# Designing an antibody against a CDI immunity protein

The target is a CDI immunity protein domain-containing protein from Morganellaceae, possibly a single domain of it.

Target sequence: MIDSLSWLKKVEQRLINDGAGDLYCLLEVMYKEQKMNFQQFIYDASRGIGCVVSEGLEYVLDQDLDDPSEFDGACFILGDYESSTLSPQKFVELMQVITDSYITEHPENKETIERSMVRLKERYT

The binder is an antibody Fv, numbered sequentially along each chain.

Starting design: VH: EVKLVESGGGLVKPGGSLKLSCAASGFDIEYLALSWVRQTPEKRLEWVVSIRFRREPLYLDSVKGRFTVSRDNARNILYLQMTSLRSEDTAMYFCARYRVSKEKNIYGMDVWGAGTSVTVSS VL: DVLMTQTPLSLPVSLGDQASISCRSSQTLLNSNGNTYLDWFLQKPGQSPKLLIYKVSNRYSGVPDRFSGSGSGTDFTLKISRVEAEDLGVYYCFQSSYQSPTFGGGTKLEIK

Predicted structure:
Amino acid sequence: MIDSLSWLKKVEQRLINDGAGDLYCLLEVMYKEQKMNFQQFIYDASRGIGCVVSEGLEYVLDQDLDDPSEFDGACFILGDYESSTLSPQKFVELMQVITDSYITEHPENKETIERSMVRLKERYT
Amino acid sequence: EVKLVESGGGLVKPGGSLKLSCAASGFDIEYLALSWVRQTPEKRLEWVVSIRFRREPLYLDSVKGRFTVSRDNARNILYLQMTSLRSEDTAMYFCARYRVSKEKNIYGMDVWGAGTSVTVSS
Amino acid sequence: DVLMTQTPLSLPVSLGDQASISCRSSQTLLNSNGNTYLDWFLQKPGQSPKLLIYKVSNRYSGVPDRFSGSGSGTDFTLKISRVEAEDLGVYYCFQSSYQSPTFGGGTKLEIK
Repeated sequence: MIDSLSWLKKVEQRLINDGAGDLYCLLEVMYKEQKMNFQQFIYDASRGIGCVVSEGLEYVLDQDLDDPSEFDGACFILGDYESSTLSPQKFVELMQVITDSYITEHPENKETIERSMVRLKERYT
Repeated sequence: EVKLVESGGGLVKPGGSLKLSCAASGFDIEYLALSWVRQTPEKRLEWVVSIRFRREPLYLDSVKGRFTVSRDNARNILYLQMTSLRSEDTAMYFCARYRVSKEKNIYGMDVWGAGTSVTVSS
Repeated sequence: DVLMTQTPLSLPVSLGDQASISCRSSQTLLNSNGNTYLDWFLQKPGQSPKLLIYKVSNRYSGVPDRFSGSGSGTDFTLKISRVEAEDLGVYYCFQSSYQSPTFGGGTKLEIK
């Protein structure tokens, strides 16, 4: 079966225009390295947990920090400290956009993924 | 074990060329920032170039146009192609990785190789 | 380029002494994102540099708590509360707040 990245490509320009090119890049690499588990990805985010895709390629949310109260947004690491941070509100907005695109092409586990997205919204809004 | 090993140094005449290699083991170099740093005979440390994931390399002004950094991700090797070498390029050349992990609270050039010596002399 | 000036150039000590090394930059190292990218390295004879302190005051993993970094803007200090034999060598400060990172000239910590 040929896996498709079309769900991510459909939202590429929106992510770049909104300053989330690092989020797009992280998801693209996760897919290409055969590490994509979207259900787990959104579930972890709903619990305030980011992910490490590869050495030097990660993003962090509040529960990844030694002091969660210092959280100021989703912080992306792409090989150096000079990566980007998305505000909690912008991160939730874009994760909803990504999730809607994903479940349209991959309806399996739709309900579980949607529950995680609701919890993510509750966590950061 | 995380490790960097440089090779390819040697004696070369002014105007000559040399290609340095830095073999990485214990981690993938594709997504990391990696640097070449040189140490002159006077023990001065000088950053030379950094290669970063999906960004243009940054070069020390005095080497721009003469040095080219590249990497072979499949072999996990960083290269430094040096051309138009000058006596002032004589140094021990180190490769170093720049590690950033906010989760693990690690920042900076945390792993260095042992270096490879370059001498530019008539 | 940002000039990094270390003083003293040589610091003779007895074991157990406190040591203090100064690093000054020609421009503020405070980045627009609120971080100051000032690091300290120790290079022992015949070895490559080793990271001690990053972002002014943070000890790298495995660095003893007798090392402390402080400072802001253009003035930075590395202190060693009780010098041990393993601390001898050359200390370098390093800035990466600007595109062309630069090192200080080094401070040699040596026995009197």

The target's site spans helices (including D22, C25, V29 and E33), strands (including V52, L57, E58, I77 and L78) and loops (including E55, G79, D80 and Y81), mixing acidic and hydrophobic side chains. All structures and binding effects here are computed, not measured. Each variant is compared with the parent sequence, the best design so far.

## Heavy-chain R52K with light-chain N35I

In simulations of the complex, this variant is predicted to bind less favorably than the parent sequence. Heavy-chain R52 rests against target D80, while light-chain N35 has no stable contact. Lysine keeps the charge but lacks arginine's flat guanidinium group. The variant cannot be placed reliably, and either swap could be responsible.

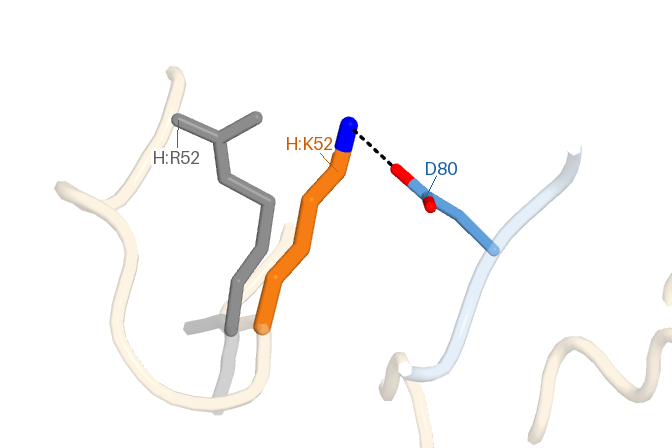
Heavy-chain R52K near target D80, with the old side chain gray, the new one orange and target residues blue. Throughout, dashed lines are the polar contacts of just the one model drawn; the text goes by what most predictions agree on, which may be fewer bonds.

## Heavy-chain L32H/R99Y/Y107H

Swap in L32H/R99Y/Y107H and the antibody is predicted to bind far more weakly. In the parent sequence, heavy-chain L32 and R99 touch target E55, R99 also forming a salt bridge, and heavy-chain Y107 meets target Y81. No dependable binding mode emerges, so the three effects cannot be separated here.

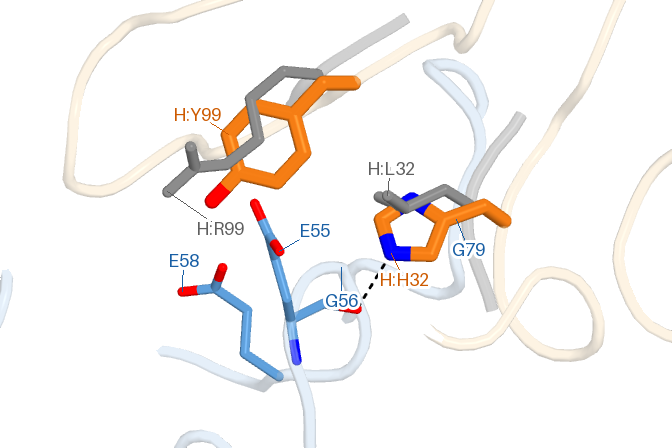
Heavy-chain L32H and R99Y near target E55, G56, E58 and G79.

## Heavy-chain R54A with light-chain N31L

For predicted binding, this pair is detrimental. Heavy-chain R54 lies against target C25 and forms a salt bridge with target E28, which alanine cannot do. That may explain the loss, but the new pose is uncertain, and light-chain N31, though without a lasting contact, changes too.

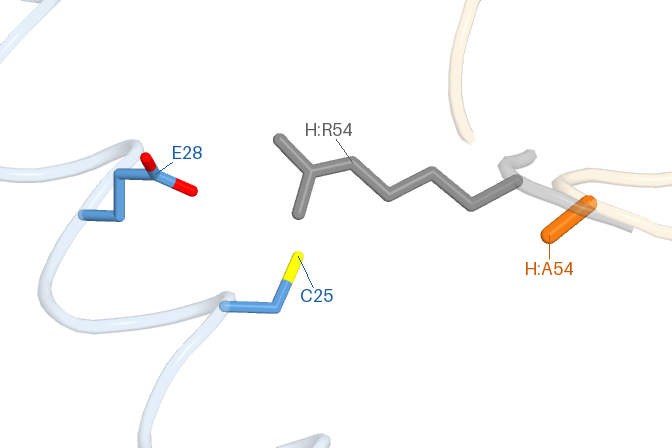
Heavy-chain R54A near target C25 and E28.

## Heavy-chain Y107H

Under Y107H alone, predicted affinity goes down. The tyrosine, in CDR-H3, contacts target Y81, and the histidine variant has no well-defined pose. A smaller, more polar ring probably makes a poorer partner for that aromatic side chain.

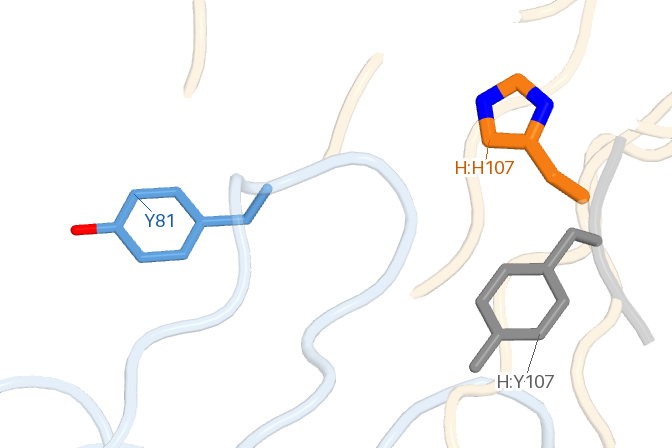
Heavy-chain Y107H beside target Y81.

## Heavy-chain F53N with light-chain Y37D

The modelled variant binds far less favorably than the parent sequence. Heavy-chain F53 covers a hydrophobic patch of target C25, V29 and L78, and light-chain Y37 touches target Y81. Both rings give way to small polar groups, plausibly costing nonpolar contact, though the complex is too uncertain to show where.

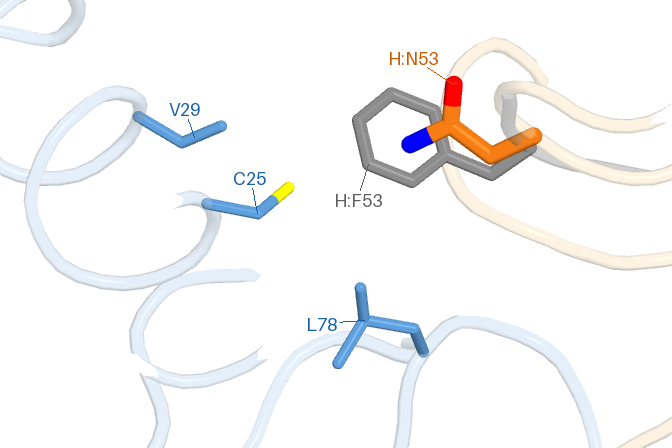
Heavy-chain F53N, laid onto the parent's pose, with target C25, V29 and L78.

## Heavy-chain Y31V

Swap in Y31V and the antibody ends up a much weaker binder in the prediction. This CDR-H1 tyrosine nestles among target V29, E33, S54 and L57 and hydrogen-bonds to E33. With valine, the antibody has no clear placement, probably because both the ring's reach and its hydroxyl are gone.

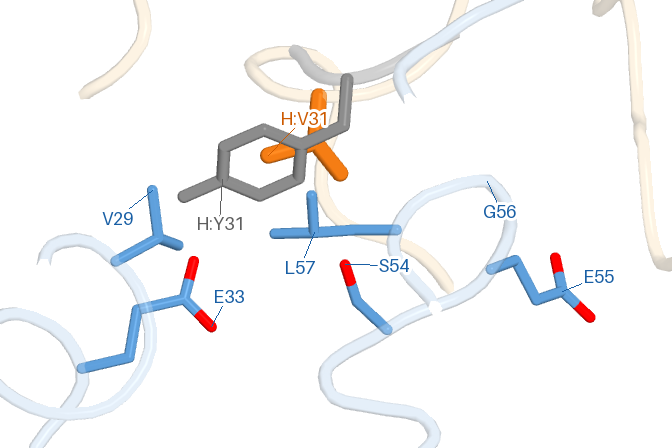
Heavy-chain Y31V among target V29, E33, S54 and L57.

## Light-chain Y98H

As far as computed binding goes, Y98H is about neutral. Neither residue makes steady contact with the target. Elsewhere, heavy-chain R55 gains a salt bridge to target D80 while heavy-chain R97 loses one to target E55. The starting design remains the parent sequence.

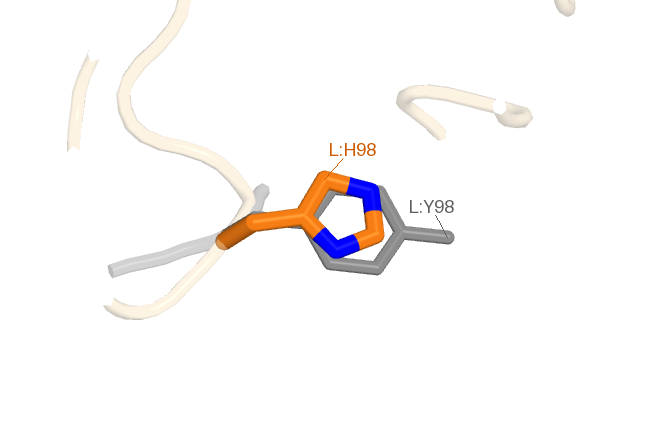
Light-chain Y98H, with no target residue close enough to be drawn.

## Heavy-chain F53K/V100W

Under F53K/V100W, expected affinity falls sharply. Lysine puts a charge where heavy-chain F53 meets the hydrophobic patch, and tryptophan adds bulk where heavy-chain V100 fits against target I77 and D80. Either could disrupt the fit, and no trustworthy pose is available to decide.

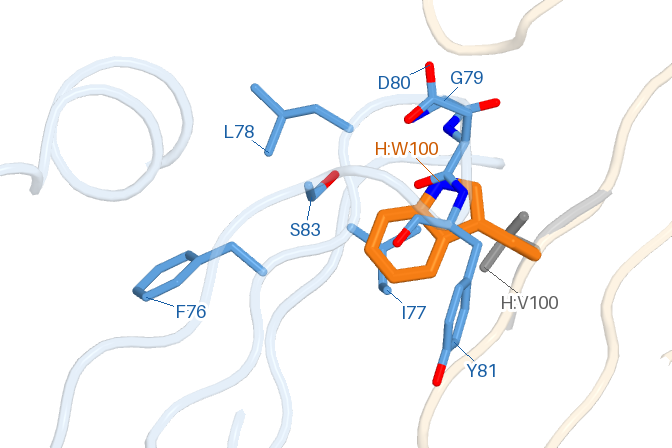
Heavy-chain V100W, laid onto the parent's pose, near target I77, G79, D80 and Y81.

## Heavy-chain F27T/R52A/R54S

In the modelled complex, this variant binds much less favorably than the parent sequence. Heavy-chain F27 only grazes target E55, while the two CDR-H2 arginines reach target D80, C25 and E28. Removing positive charge from an acidic surface is a plausible cause, but the pose is unresolved and no swap is isolated.

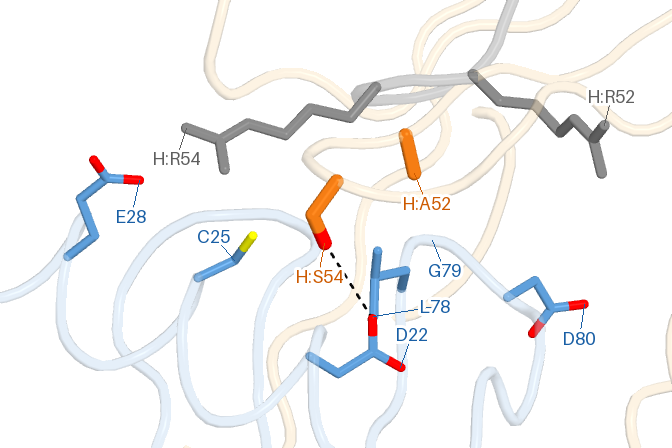
Heavy-chain R54S and R52A near target D22, C25, E28 and D80.

## Heavy-chain A33V/L34M/E103V

Swap in A33V/L34M/E103V and the result is a stronger predicted binder. Heavy-chain E103 sits near the like-charged target E58. Valine removes that likely repulsion, touches target V52 and D64, and makes a backbone hydrogen bond to E58.

Heavy-chain A33 has a backbone hydrogen bond with target G79, whereas valine there leans on target G79 and D80. Heavy-chain position 34 has no steady contact before or after, and heavy-chain R55 gains a salt bridge to target D80. The swaps share the credit, and this variant becomes the parent sequence.

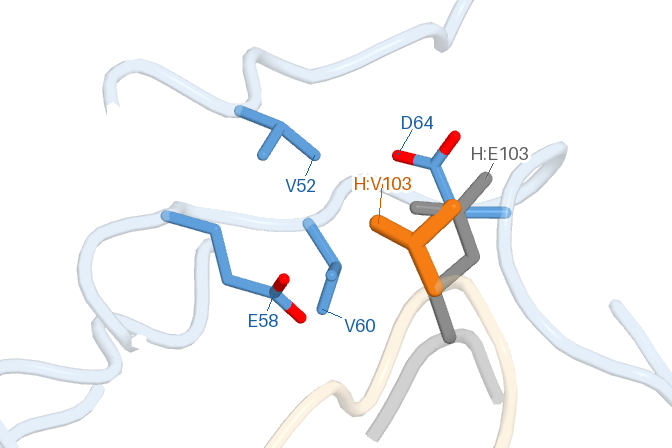
Heavy-chain E103V with target V52, E58, V60 and D64.

## Heavy-chain Y98K

For modelled binding, Y98K is roughly neutral. The tyrosine just brushes target Y81, while lysine forms a salt bridge with target D80. However, heavy-chain R55 switches from D80 to target D22, so D80 may simply be trading partners. Light-chain N35 also gains a hydrogen bond to target E82. The swap is not kept.

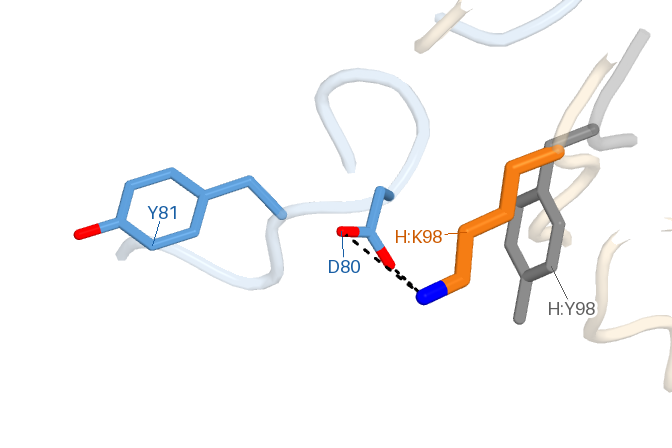
Heavy-chain Y98K near target D80 and Y81.

## Heavy-chain Y31L with light-chain Y37M

Under this pair, predicted affinity drops steeply, and the pose becomes uncertain. Leucine cannot make heavy-chain Y31's hydrogen bond to target E33, and methionine replaces the light-chain ring touching target Y81. The result agrees with Y31V, although the light-chain swap may contribute.

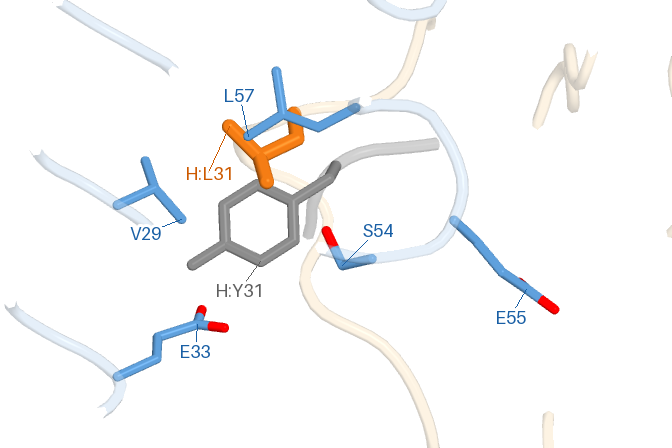
Heavy-chain Y31L among target V29, E33, S54 and L57.

## Heavy-chain L32F

The L32F variant is computed to bind far less favorably than the parent sequence and has no reliable pose. The leucine sits against target E55, in a space that may be too tight for a ring. The earlier variant containing L32H fits that reading.

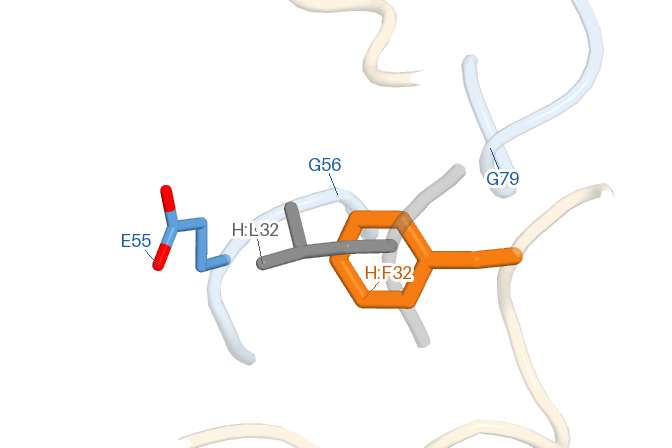
Heavy-chain L32F near target E55, G56 and G79.

## Heavy-chain R55L/N105D

Swap in R55L/N105D and the antibody is expected to bind more weakly. Heavy-chain R55 forms a salt bridge with target D80 and a hydrogen bond to the backbone of target L78. Leucine makes neither, touching target Y81 instead. Heavy-chain Y31 also loses target L57, and light-chain Y37 loses target Y81. The missing arginine is the likelier cause, since heavy-chain position 105 has no stable contact either way, but the added negative charge could matter.

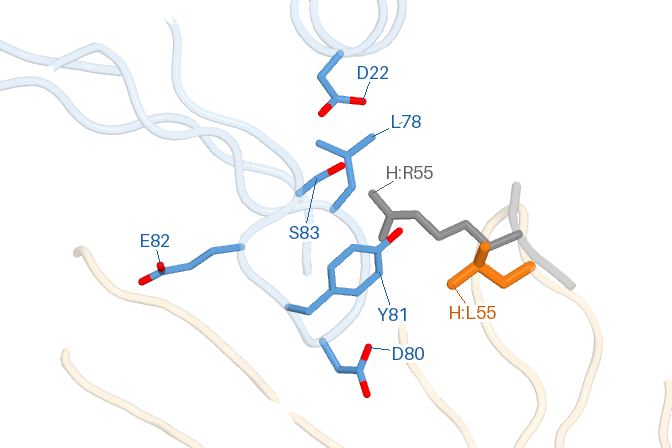
Heavy-chain R55L near target L78, D80 and Y81.

## Heavy-chain F53M

As far as predicted binding goes, F53M is detrimental. In the current parent sequence the phenylalanine touches target C25, and so does methionine, so the contacts do not explain the loss. Together with the asparagine and lysine variants, this suggests a preference for a rigid, hydrophobic ring.

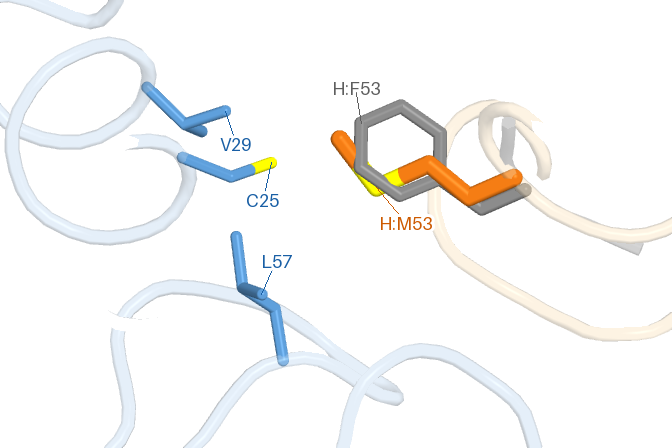
Heavy-chain F53M near target C25, V29 and L57.

## Heavy-chain R99Y

Under R99Y, computed affinity goes up. The arginine touches target E55 and forms a salt bridge with it, while tyrosine keeps only the packing. The contacts alone do not explain the gain, though a ring may fit this loop better and cost less to desolvate. The earlier loss with L32H/R99Y/Y107H therefore probably comes from the histidines, although its parent differs. R99Y joins the parent sequence.

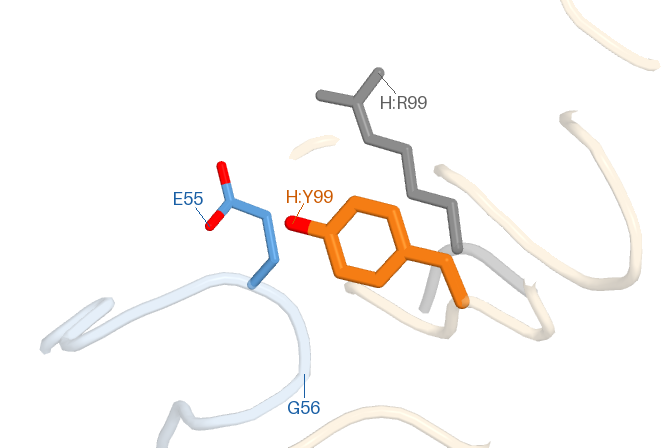
Heavy-chain R99Y beside target E55 and G56.

## Heavy-chain D28R with light-chain S96N

In simulations, this variant is predicted to bind more favorably than the parent sequence. Heavy-chain D28 lies near the like-charged target E33. Arginine forms a salt bridge there and adds a backbone hydrogen bond to target E55, though it comes near the positive target K35. Light-chain S96 has no steady contact, whereas asparagine reaches target Y81. Heavy-chain V100 loses its contact with target D80. Either swap could supply the gain, and both are kept.

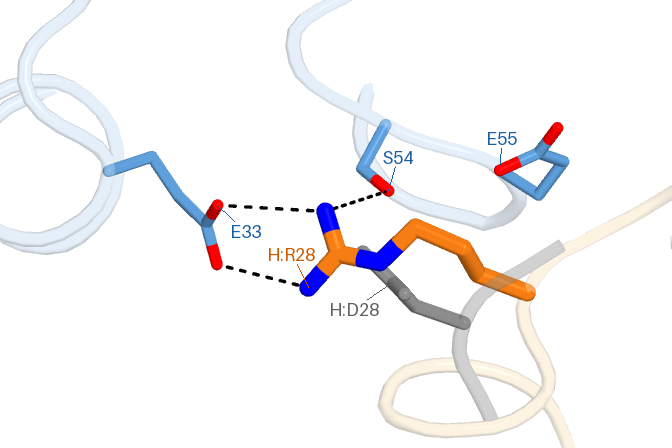
Heavy-chain D28R with target E33, S54 and E55.

## The final design

The best design carries heavy-chain D28R/A33V/L34M/R99Y/E103V and light-chain S96N. It is predicted to bind far better than the starting design, with a confidently modelled interface.

Final design: VH: EVKLVESGGGLVKPGGSLKLSCAASGFRIEYLVMSWVRQTPEKRLEWVVSIRFRREPLYLDSVKGRFTVSRDNARNILYLQMTSLRSEDTAMYFCARYYVSKVKNIYGMDVWGAGTSVTVSS VL: DVLMTQTPLSLPVSLGDQASISCRSSQTLLNSNGNTYLDWFLQKPGQSPKLLIYKVSNRYSGVPDRFSGSGSGTDFTLKISRVEAEDLGVYYCFQNSYQSPTFGGGTKLEIK

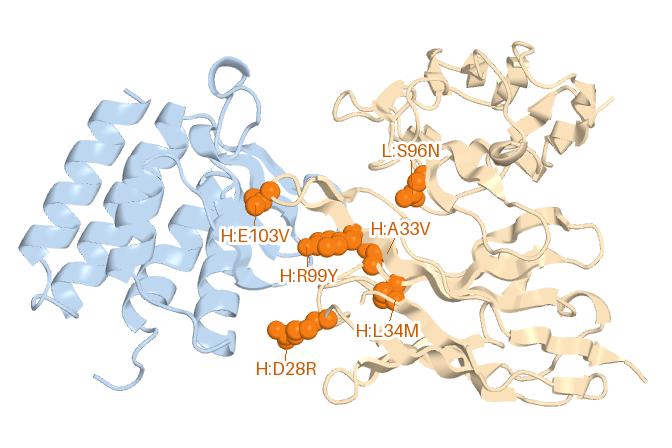
The final complex, with the target pale blue, the binder pale orange and side chains that differ from the start as orange spheres.

## What this target wants from a binder

The predictions favor an interface carried mainly by the heavy chain. Single swaps support tyrosine at heavy-chain 31, against target V29, E33 and L57; leucine at heavy-chain 32 and tyrosine at heavy-chain 99, both against target E55; and phenylalanine at heavy-chain 53, against target C25. Heavy-chain Y107 is also preferred over histidine, although it shows no final contact.

Combined swaps suggest, less firmly, arginines at heavy-chain 28, 54 and 55, which finally pair with target E33, D22 and D80. They also point to compact valines at heavy-chain 33, 100 and 103, and asparagine at light-chain 96 beside target Y81.

The predictions argue against shrinking heavy-chain Y31, placing a ring at heavy-chain 32, replacing heavy-chain F53 with flexible or polar residues, and, more tentatively, facing target E33 or E58 with acids. A salt bridge alone is no guarantee: heavy-chain Y98K adds one without predicted benefit, while heavy-chain R99Y gives one up and improves predicted binding.